The starting design was a 94-residue helical minibinder that rested its first two helices against a pentapeptide repeat-containing protein from Nocardia panacis. Every structure described here, and every gain, loss or tie in binding, came from computation rather than measurement.

Target sequence, possibly one domain of the protein: MNLTGVALPGTDLRALCLPGARLSNADLRRADLRGAFLADADLRGANLTEANLAGAHLTNADLTGTRCDGANLREADLAGATMIATSLEATDLTDAHGAPRSLRDTVLTAAKGLSPDRIRDFYRATSEDGF

Starting design: MSEKEKKIKELDRFIRTHKQFFDLLLSLYAQAFKEKNEELIKEVKEAIEELIEKMIEAFEEMSKSLSKELVEKYQKKVMKLIEETLKKVKEIEQ

Here is the predicted structure of the unmutated complex.
Amino acid sequence: MNLTGVALPGTDLRALCLPGARLSNADLRRADLRGAFLADADLRGANLTEANLAGAHLTNADLTGTRCDGANLREADLAGATMIATSLEATDLTDAHGAPRSLRDTVLTAAKGLSPDRIRDFYRATSEDGF
Amino acid sequence: MSEKEKKIKELDRFIRTHKQFFDLLLSLYAQAFKEKNEELIKEVKEAIEELIEKMIEAFEEMSKSLSKELVEKYQKKVMKLIEETLKKVKEIEQ
């Protein structure tokens, strides 16, 4: 489904089923995406500032250049996600799981909820993709 | 972009990336001390020490392809970041 550049700020999108959706450059600021199915979604350049993605399924999603500042990613599944040049500033990652494929050039300032083991996992993903 | 400019960009990213991981660990260290969580204090301190070692090892590998000028410049930046991190560790422990 092509939703490139769609403007849906503050919208209730809970548990929406959008695997492989094209959401590049979408405005999803403060959207409620709890439990959304976004596996393989193209979120490149999307704005997820302060969005609620708790429990969202982001397996293999492309978050390149995505802004997730202040977003809630509690319990989100990040397995295989690409987070190149992604901003996770002040993002809540408590109990987020699955190893991202890449975190190169990603902003992690004030990110919270990461255990020492998760920080090691994130560092490993960054170092293996080239700093 | 010249090869020198590409290497400088890569080196700046290297420093910036490690600062972010150090800052994450320092924040967790301060929280562990505030909560008097002895197991977490030990675990985070070990993680900081491990990250320092990994940063030094990675820089030594990167420096094999760098000019003497760039090695000297960025070695100072690596050591400055490590020193600042260890200073903050001591400040938290006080």
């Amino acid at each position: 489904m092509n939703l490139t550049g769609v403007a849906l700020p503050g919208t209730d999108l809970r548990a929406l089923c959008l695997p492989g959706a094209r959401l590049s450059n979408a405005d999803l600021r403060r959207a409620d995406l709890r439990g959304a199915f976004l596996a393989d979604a193209d979120l490149r350049g999307a704005n997820l500032t302060e969005a609620n993605l708790a429990g969202a399924h982001l397996t293999n999603a492309d978050l390149t250049g995505t802004r997730c500042d202040g977003a809630n990613l509690r319990e989100a599944d990040l397995a295989g996600a690409t987070m190149i040049a992604t901003s996770l500033e002040a993002t809540d990652l408590t109990d987020a799981h699955g190893a991202p494929r890449s975190l190169r050039d990603t902003v992690l300032t004030a990110a919270k909820g990461l255990s020492p083991d998760r920080i090691r996992d994130f560092y490993r993903a960054t170092s293996e993709d080239g700093f | 972009m010249s090869e020198k400019e590409k290497k400088i960009k890569e080196l700046d990213r290297f420093i910036r990336t490690h600062k972010q991981f150090f800052d994450l660990l320092l924040s967790l260290y301060a929280q562990a001390f505030k909560e008097k969580n002895e197991e977490l204090i030990k675990e985070v301190k070990e993680a900081i020490e491990e990250l320092i070692e990994k940063m030094i090892e990675a820089f030594e590998e990167m420096s094999k392809s760098l000019s003497k000028e760039l090695v000297e410049k960025y070695q100072k930046k690596v050591m400055k970041l490590i020193e600042e991190t260890l200073k903050k560790v001591k400040e938290i422990e006080q």

Residues numbered above 100 belong to the target, and the rest to the binder. On helix 1, Phe21 lay against the target's Leu108, Ile119, Phe122 and Tyr123, with Leu24, Leu25 and Leu28 extending this nonpolar contact. Arg13, Phe14, Thr17 and His18 gathered around Phe131, and His18 also hydrogen-bonded to Tyr123. Arg16 formed a salt bridge with Asp105, and Gln20 hydrogen-bonded to the target's loop backbone. On helix 2, Leu40 and Glu43 met Pro116, Glu50 paired with Arg120, and Leu51 and Lys54 leaned on Tyr123.

## Round 1: positions 25, 29 and 40

Predicted affinity after L25Y, Y29L and L40Y stood above that of the starting design. Leu25 had touched Ile119, whereas Tyr25 also reached Pro116, a plausible gain because aromatic rings stack well on proline. Tyr40 kept the Pro116 contact, position 29 stayed clear of the target, and Leu24 and Leu28 newly met Ile119. No edit could be credited alone, and all three were carried forward as the running best.

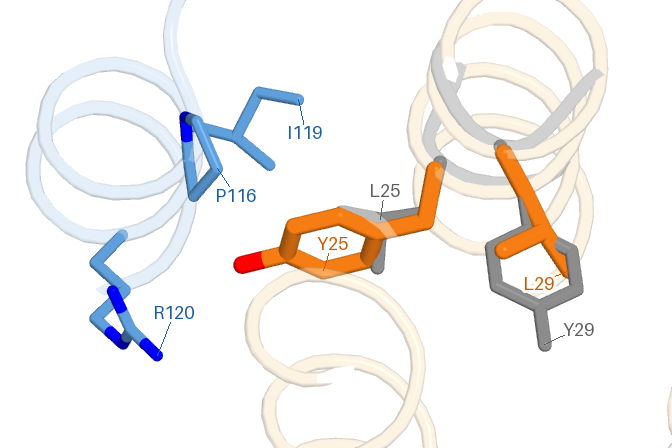
L25Y and Y29L near the target's Pro116, Ile119 and Arg120, with old side chains gray, new ones orange and target residues blue. The close-ups each come from a single predicted structure, whose polar contacts are dashed; some don't hold up in repeat predictions, and the text doesn't count them.

## Round 2: positions 24 and 25

Given L24E and Y25I, the variant was expected to fall far short of the running best in binding. Glu24 traded leucine's packing against Leu108, Ala111 and Ile119 for a hydrogen bond to the Ala110 backbone, and Ile25 lost Pro116. A charged side chain probably suited this nonpolar patch poorly. Both edits were dropped.

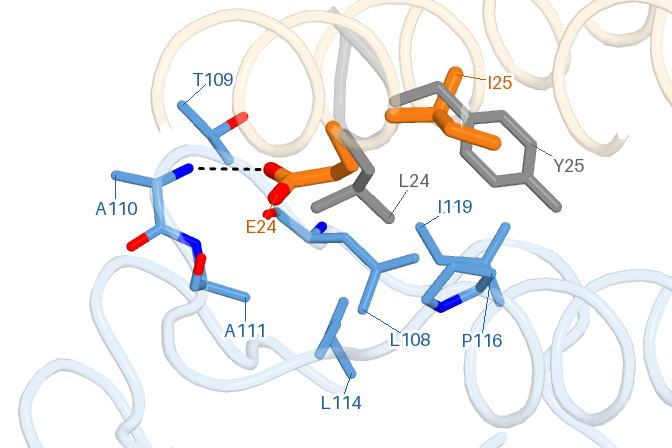
L24E and Y25I with the target's Leu108, Ala110, Ala111, Pro116 and Ile119.

## Round 3: positions 13, 21 and 25

Together, R13K, F21I and Y25M were predicted to be strongly unfavorable for binding. Ile21 retained Ile119 and Tyr123 but no longer reached Leu108 or Phe122, suggesting an underfilled site. Lys13 gave up arginine's hydrogen bond to the Phe131 backbone and took over the Asp105 salt bridge from Arg16. Met25 kept tyrosine's partners. None was retained.

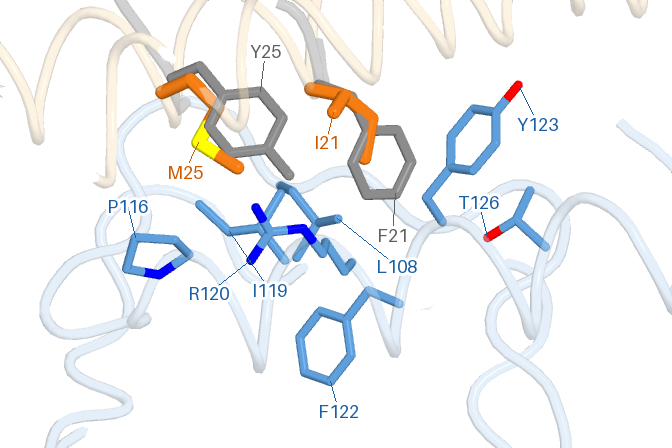
F21I and Y25M with the target's Leu108, Pro116, Ile119, Phe122 and Tyr123.

## Round 4: positions 21 and 47

Modelled affinity after F21L and A47Q stood far below that of the running best. The variant could not be placed reliably on the target, so its contacts were unknown. Losing the central ring may have mattered, as may enlarging Ala47, which had only grazed Arg120. The pair was discarded.

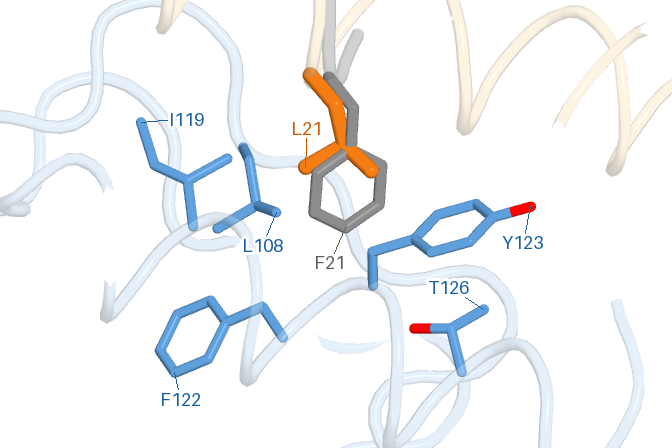
F21L with the target's Leu108, Ile119, Phe122 and Tyr123.

## Round 5: positions 20 and 54

With Q20H and K54I, the variant was expected to bind less well than the running best. Gln20 had hydrogen-bonded to the backbone at Thr106 and Leu108, but His20 held only the Leu108 bond, perhaps because a rigid ring bridges the loop less easily than a flexible amide. Ile54 still met Tyr123, while Phe21 lost Leu108 and Leu24 lost Ile119. Neither edit was kept.

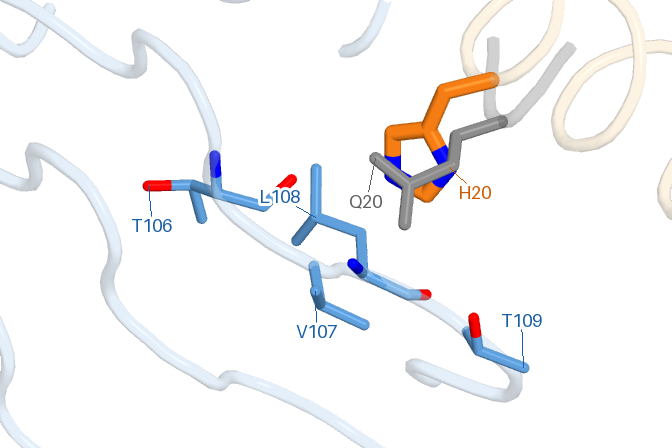
Q20H beside the target's Thr106, Val107 and Leu108.

## Round 6: positions 16 and 50

R16Q with E50G was computed to be unfavorable for binding. The salt bridges from Arg16 to Asp105 and from Glu50 to Arg120 both disappeared, with no lasting contact in their place. Glycine also tends to destabilize helices, so the loss may have reflected shape as well as charge. The running best was unchanged.

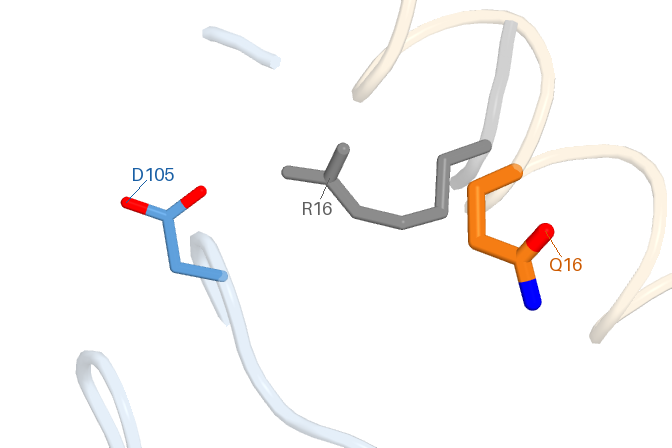
R16Q beside the target's Asp105.

## Round 7: positions 21 and 28

Predicted affinity after F21L and L28F stood below that of the running best. Leu21 lost Leu108 and Phe122, as isoleucine had. Phe28 added Leu114 and Ser115 to leucine's contacts with Pro116 and Ile119, but broader coverage at the edge apparently did not offset a smaller side chain at the centre. Both were set aside.

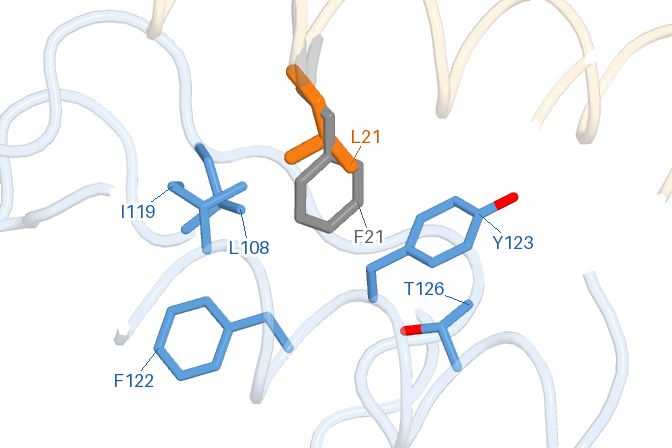
F21L among the target's Leu108, Ile119, Phe122 and Tyr123.

## Round 8: positions 13 and 25

Given R13H and Y25M, the variant was expected to fall short of the running best in binding. His13 hydrogen-bonded to Asp105 instead of the Phe131 backbone, and Arg16 lost its salt bridge. Met25 still touched Pro116 and Ile119, though without a flat ring to lay against them. Either edit could have been responsible, and neither was kept.

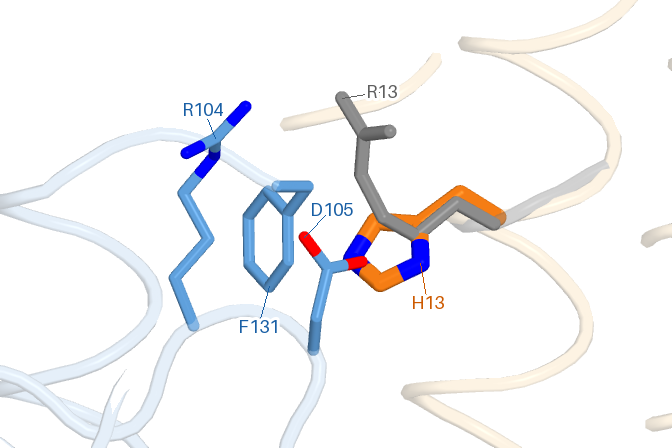
R13H with the target's Arg104, Asp105 and Phe131.

## Round 9: positions 13, 24 and 25

The combination of R13W, L24V and Y25E was predicted to be strongly unfavorable for binding. Trp13 spread further than arginine, adding Arg104, Thr126 and Gly130. However, the shorter Val24 lost Leu108 and Ala111 while picking up Leu114, and Glu25 lost Pro116 and put a charge beside Ile119. Disruption of the nonpolar patch probably outweighed any gain, and the edits were dropped.

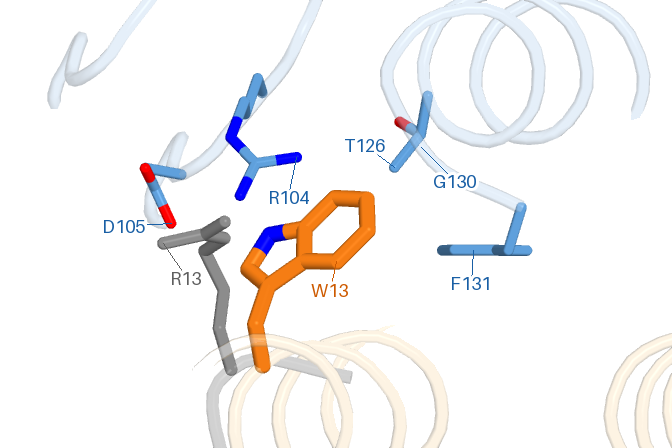
R13W with the target's Arg104, Asp105, Thr126, Gly130 and Phe131.

## Round 10: positions 37, 58 and 85

Computed affinity after N37D, A58K and T85V stood about level with that of the running best. Lys58, on helix 2, rested against Phe131, which alanine had only brushed. Position 37, in a loop, and position 85, on helix 3, made no persistent target contact before or after. The added peripheral contact brought no evident benefit, and the running best remained.

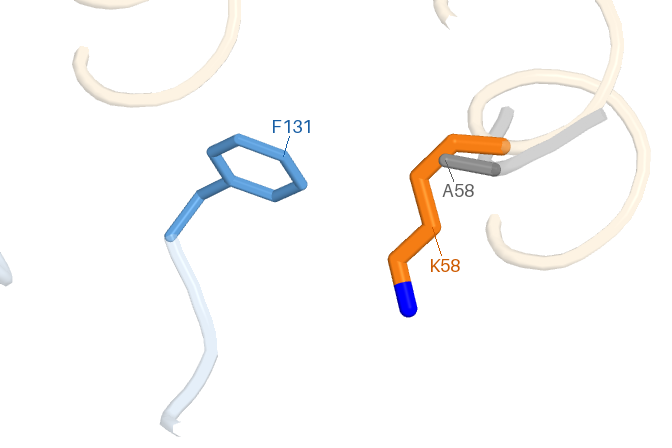
A58K beside the target's Phe131.

## Round 11: positions 13 and 43

Carrying R13E and E43S, the variant was expected to bind less well than the running best. Glu13 left Phe131 and, although it hydrogen-bonded to the Asp105 backbone, placed a negative charge near that acidic residue. Arg16 lost its salt bridge, and the short Ser43 scarcely reached Pro116. Repulsion and thinner packing were both plausible causes, and neither edit was retained.

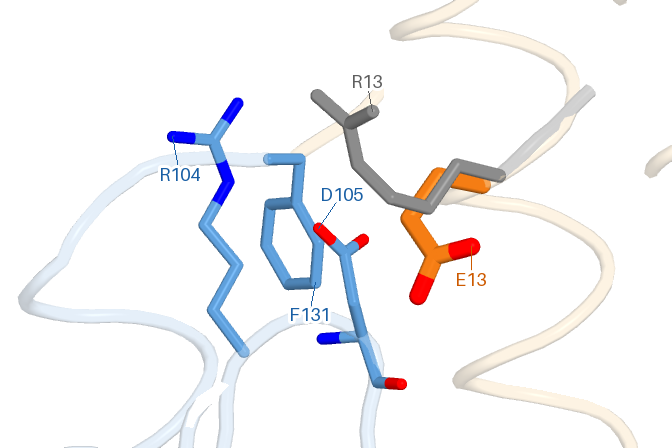
R13E near the target's Arg104, Asp105 and Phe131.

## Round 12: positions 14, 25 and 58

F14E, Y25S and A58V were together modelled as strongly unfavorable for binding. Glu14 lost phenylalanine's contact with Phe131, and Arg13 and Thr17 also let go of that residue. Ser25 lost Pro116 and hardly touched Ile119, while Val58 only grazed Tyr123. Removing rings from two separate nonpolar contacts probably explained the large drop. All three were discarded.

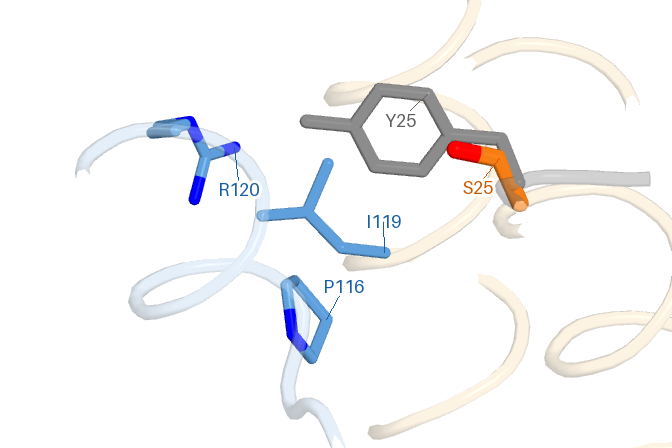
Y25S with the target's Pro116, Ile119 and Arg120.

## Round 13: positions 14 and 21

Predicted affinity after F14P and F21Y stood about level with that of the running best. Tyr21 preserved phenylalanine's packing and added hydrogen bonds to Thr126 and the Phe122 backbone, suggesting that the site had room for a hydroxyl. Pro14 still met Phe131, although proline usually strains a helix, and the Arg16 salt bridge was lost. Gains and costs may have cancelled, and the edits were not adopted.

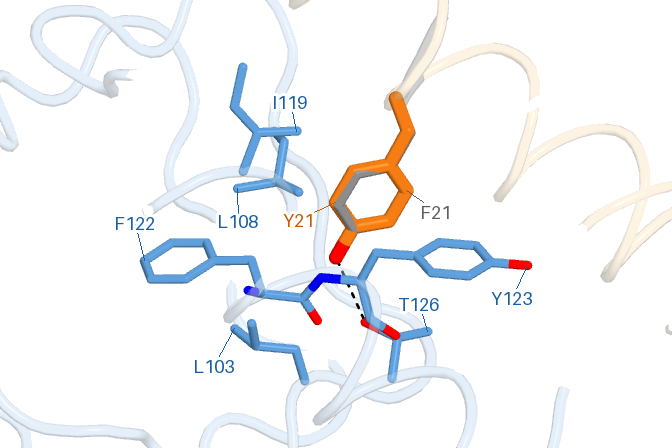
F21Y with the target's Leu108, Ile119, Phe122, Tyr123 and Thr126.

## Round 14: positions 21 and 43

Given F21V and E43D, the variant was expected to fall short of the running best in binding. Val21 lost Leu108 and Phe122 and only skimmed Ile119 and Tyr123, while Asp43 nearly lost Pro116. Both side chains appeared too short to reach their former partners properly, and both edits were dropped.

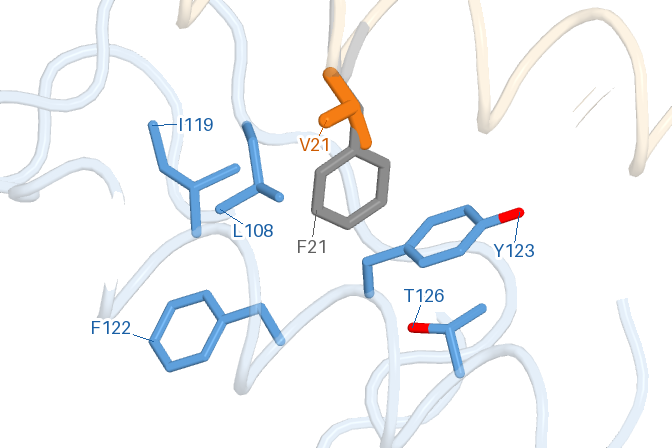
F21V with the target's Leu108, Ile119, Phe122 and Tyr123.

## Round 15: positions 10, 40 and 54

As a set, E10Y, Y40L and K54L were predicted to be roughly neutral for binding. Unlike Glu10, Tyr10 engaged the target, lying against Gly130 and Phe131 and hydrogen-bonding to the Gly130 backbone. Leu40 and Leu54 kept Pro116 and Tyr123, respectively, but Thr17 lost Phe131 and Leu28 lost Ile119. Tyrosine thus seemed dispensable at position 40, unless Tyr10 masked its loss. The running best stayed in place.

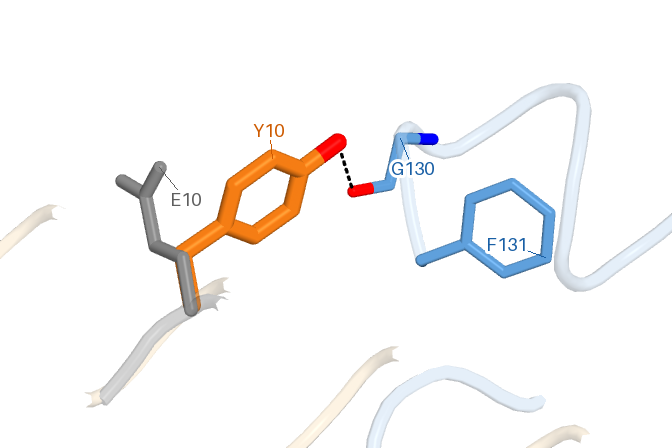
E10Y beside the target's Gly130 and Phe131.

## Round 16: positions 13, 28 and 43

Modelled affinity after R13P, L28F and E43H stood far below that of the running best. No dependable bound arrangement emerged, so contacts could not explain the result. Pro13 may have distorted helix 1, although proline had been tolerated next door, or the two new rings may have crowded Pro116. None was carried forward.

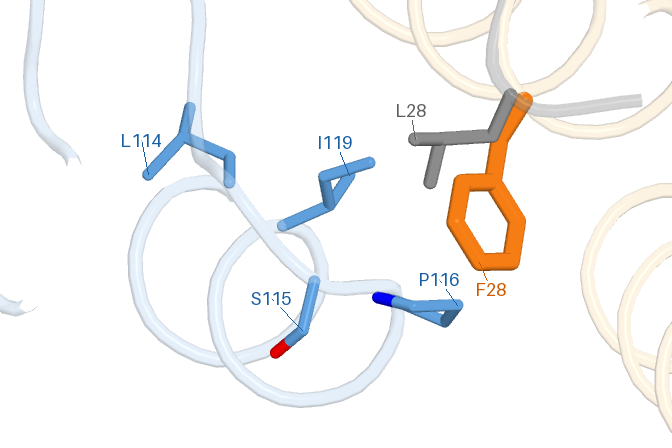
L28F with the target's Leu114, Ser115, Pro116 and Ile119.

## Round 17: positions 24 and 55

With L24F and M55I, the variant was expected to trail the running best in binding. Phe24 kept Leu108 and Ile119 but lost Ala111, and both Phe21's packing and Gln20's hydrogen bond at Leu108 disappeared. The bulkier ring may have displaced its neighbors. Ile55, like methionine, only brushed Tyr123. The pair was set aside.

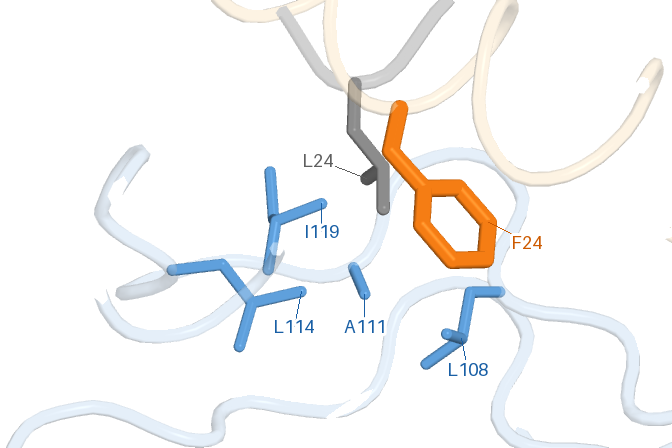
L24F with the target's Leu108, Ala111, Leu114 and Ile119.

## Round 18: positions 13 and 25

R13I with Y25W was computed to be about neutral for binding. Trp25 held Pro116 and Ile119 and extended to Arg120, consistent with a preference for an aromatic ring there. Ile13 kept Asp105 but left Phe131, Glu10 formed a salt bridge with Arg104, and Leu24 lost Leu108 and Ile119. Arg13 therefore appeared replaceable in this setting, but the edits were not adopted.

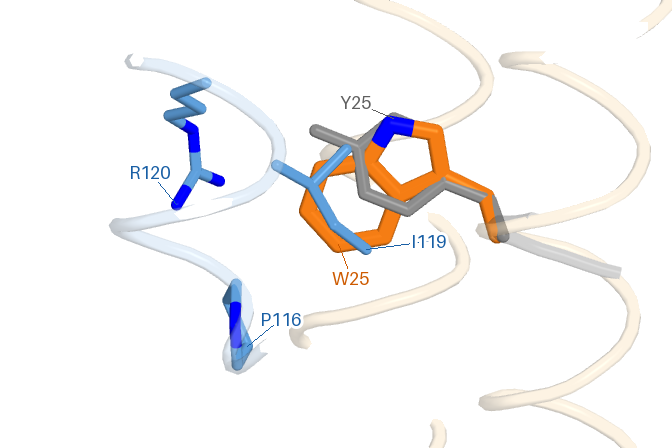
Y25W with the target's Pro116, Ile119 and Arg120.

## Round 19: positions 56 and 65

Predicted affinity after I56K and S65K stood above that of the running best. Neither helix 2 position made a lasting target contact before or after, so direct contacts did not explain the gain. Lysine suits exposed helical sites and changes overall charge, which might have acted indirectly. Both edits were carried forward.

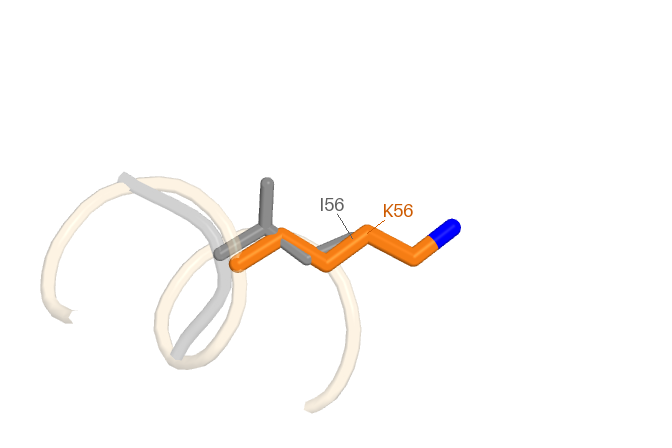
I56K, with no target residue close enough to be drawn.

## The resulting design

The overall best design came from round 19 and carried L25Y, Y29L, L40Y, I56K and S65K. It was predicted to bind better than the starting design, with a confidently modelled interface.

Final design: MSEKEKKIKELDRFIRTHKQFFDLYLSLLAQAFKEKNEEYIKEVKEAIEELIEKMKEAFEEMSKKLSKELVEKYQKKVMKLIEETLKKVKEIEQ

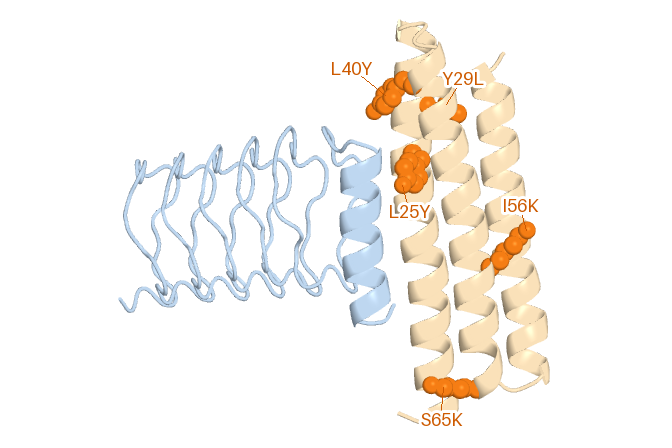
The whole final complex, with the target pale blue, the binder pale orange and side chains that differ from the start as orange spheres.

## What the target wants from a binder

Because edits were always combined, preferences at single positions remained inferences. The predictions favored a nonpolar face on helix 1, centred on phenylalanine or tyrosine at position 21 to span the target's Leu108, Ile119, Phe122 and Tyr123. They favored tyrosine or tryptophan at position 25 over Pro116 and Ile119, flanked by leucines at 24 and 28, and a nonpolar residue at 14 against Phe131.

Around that core, the predictions favored keeping Gln20 on the target's loop backbone, Glu43 against Pro116, and the pairings of Glu50 with Arg120 and Arg16 with Asp105, although the latter was lost once without a net penalty. His18 and Leu51 supported Tyr123 but were never varied. Positions 13 and 40 allowed some substitution, and lysines at 56 and 65 were favored together for reasons the contacts did not reveal.

The predictions argued against smaller aliphatic residues at 21, nonaromatic residues at 25, shorter or bulkier residues at 24, and shorter ones at 43. They also disfavored acidic side chains on the nonpolar face or beside Asp105. New contacts at the rim did not rescue variants that had given up packing at the core.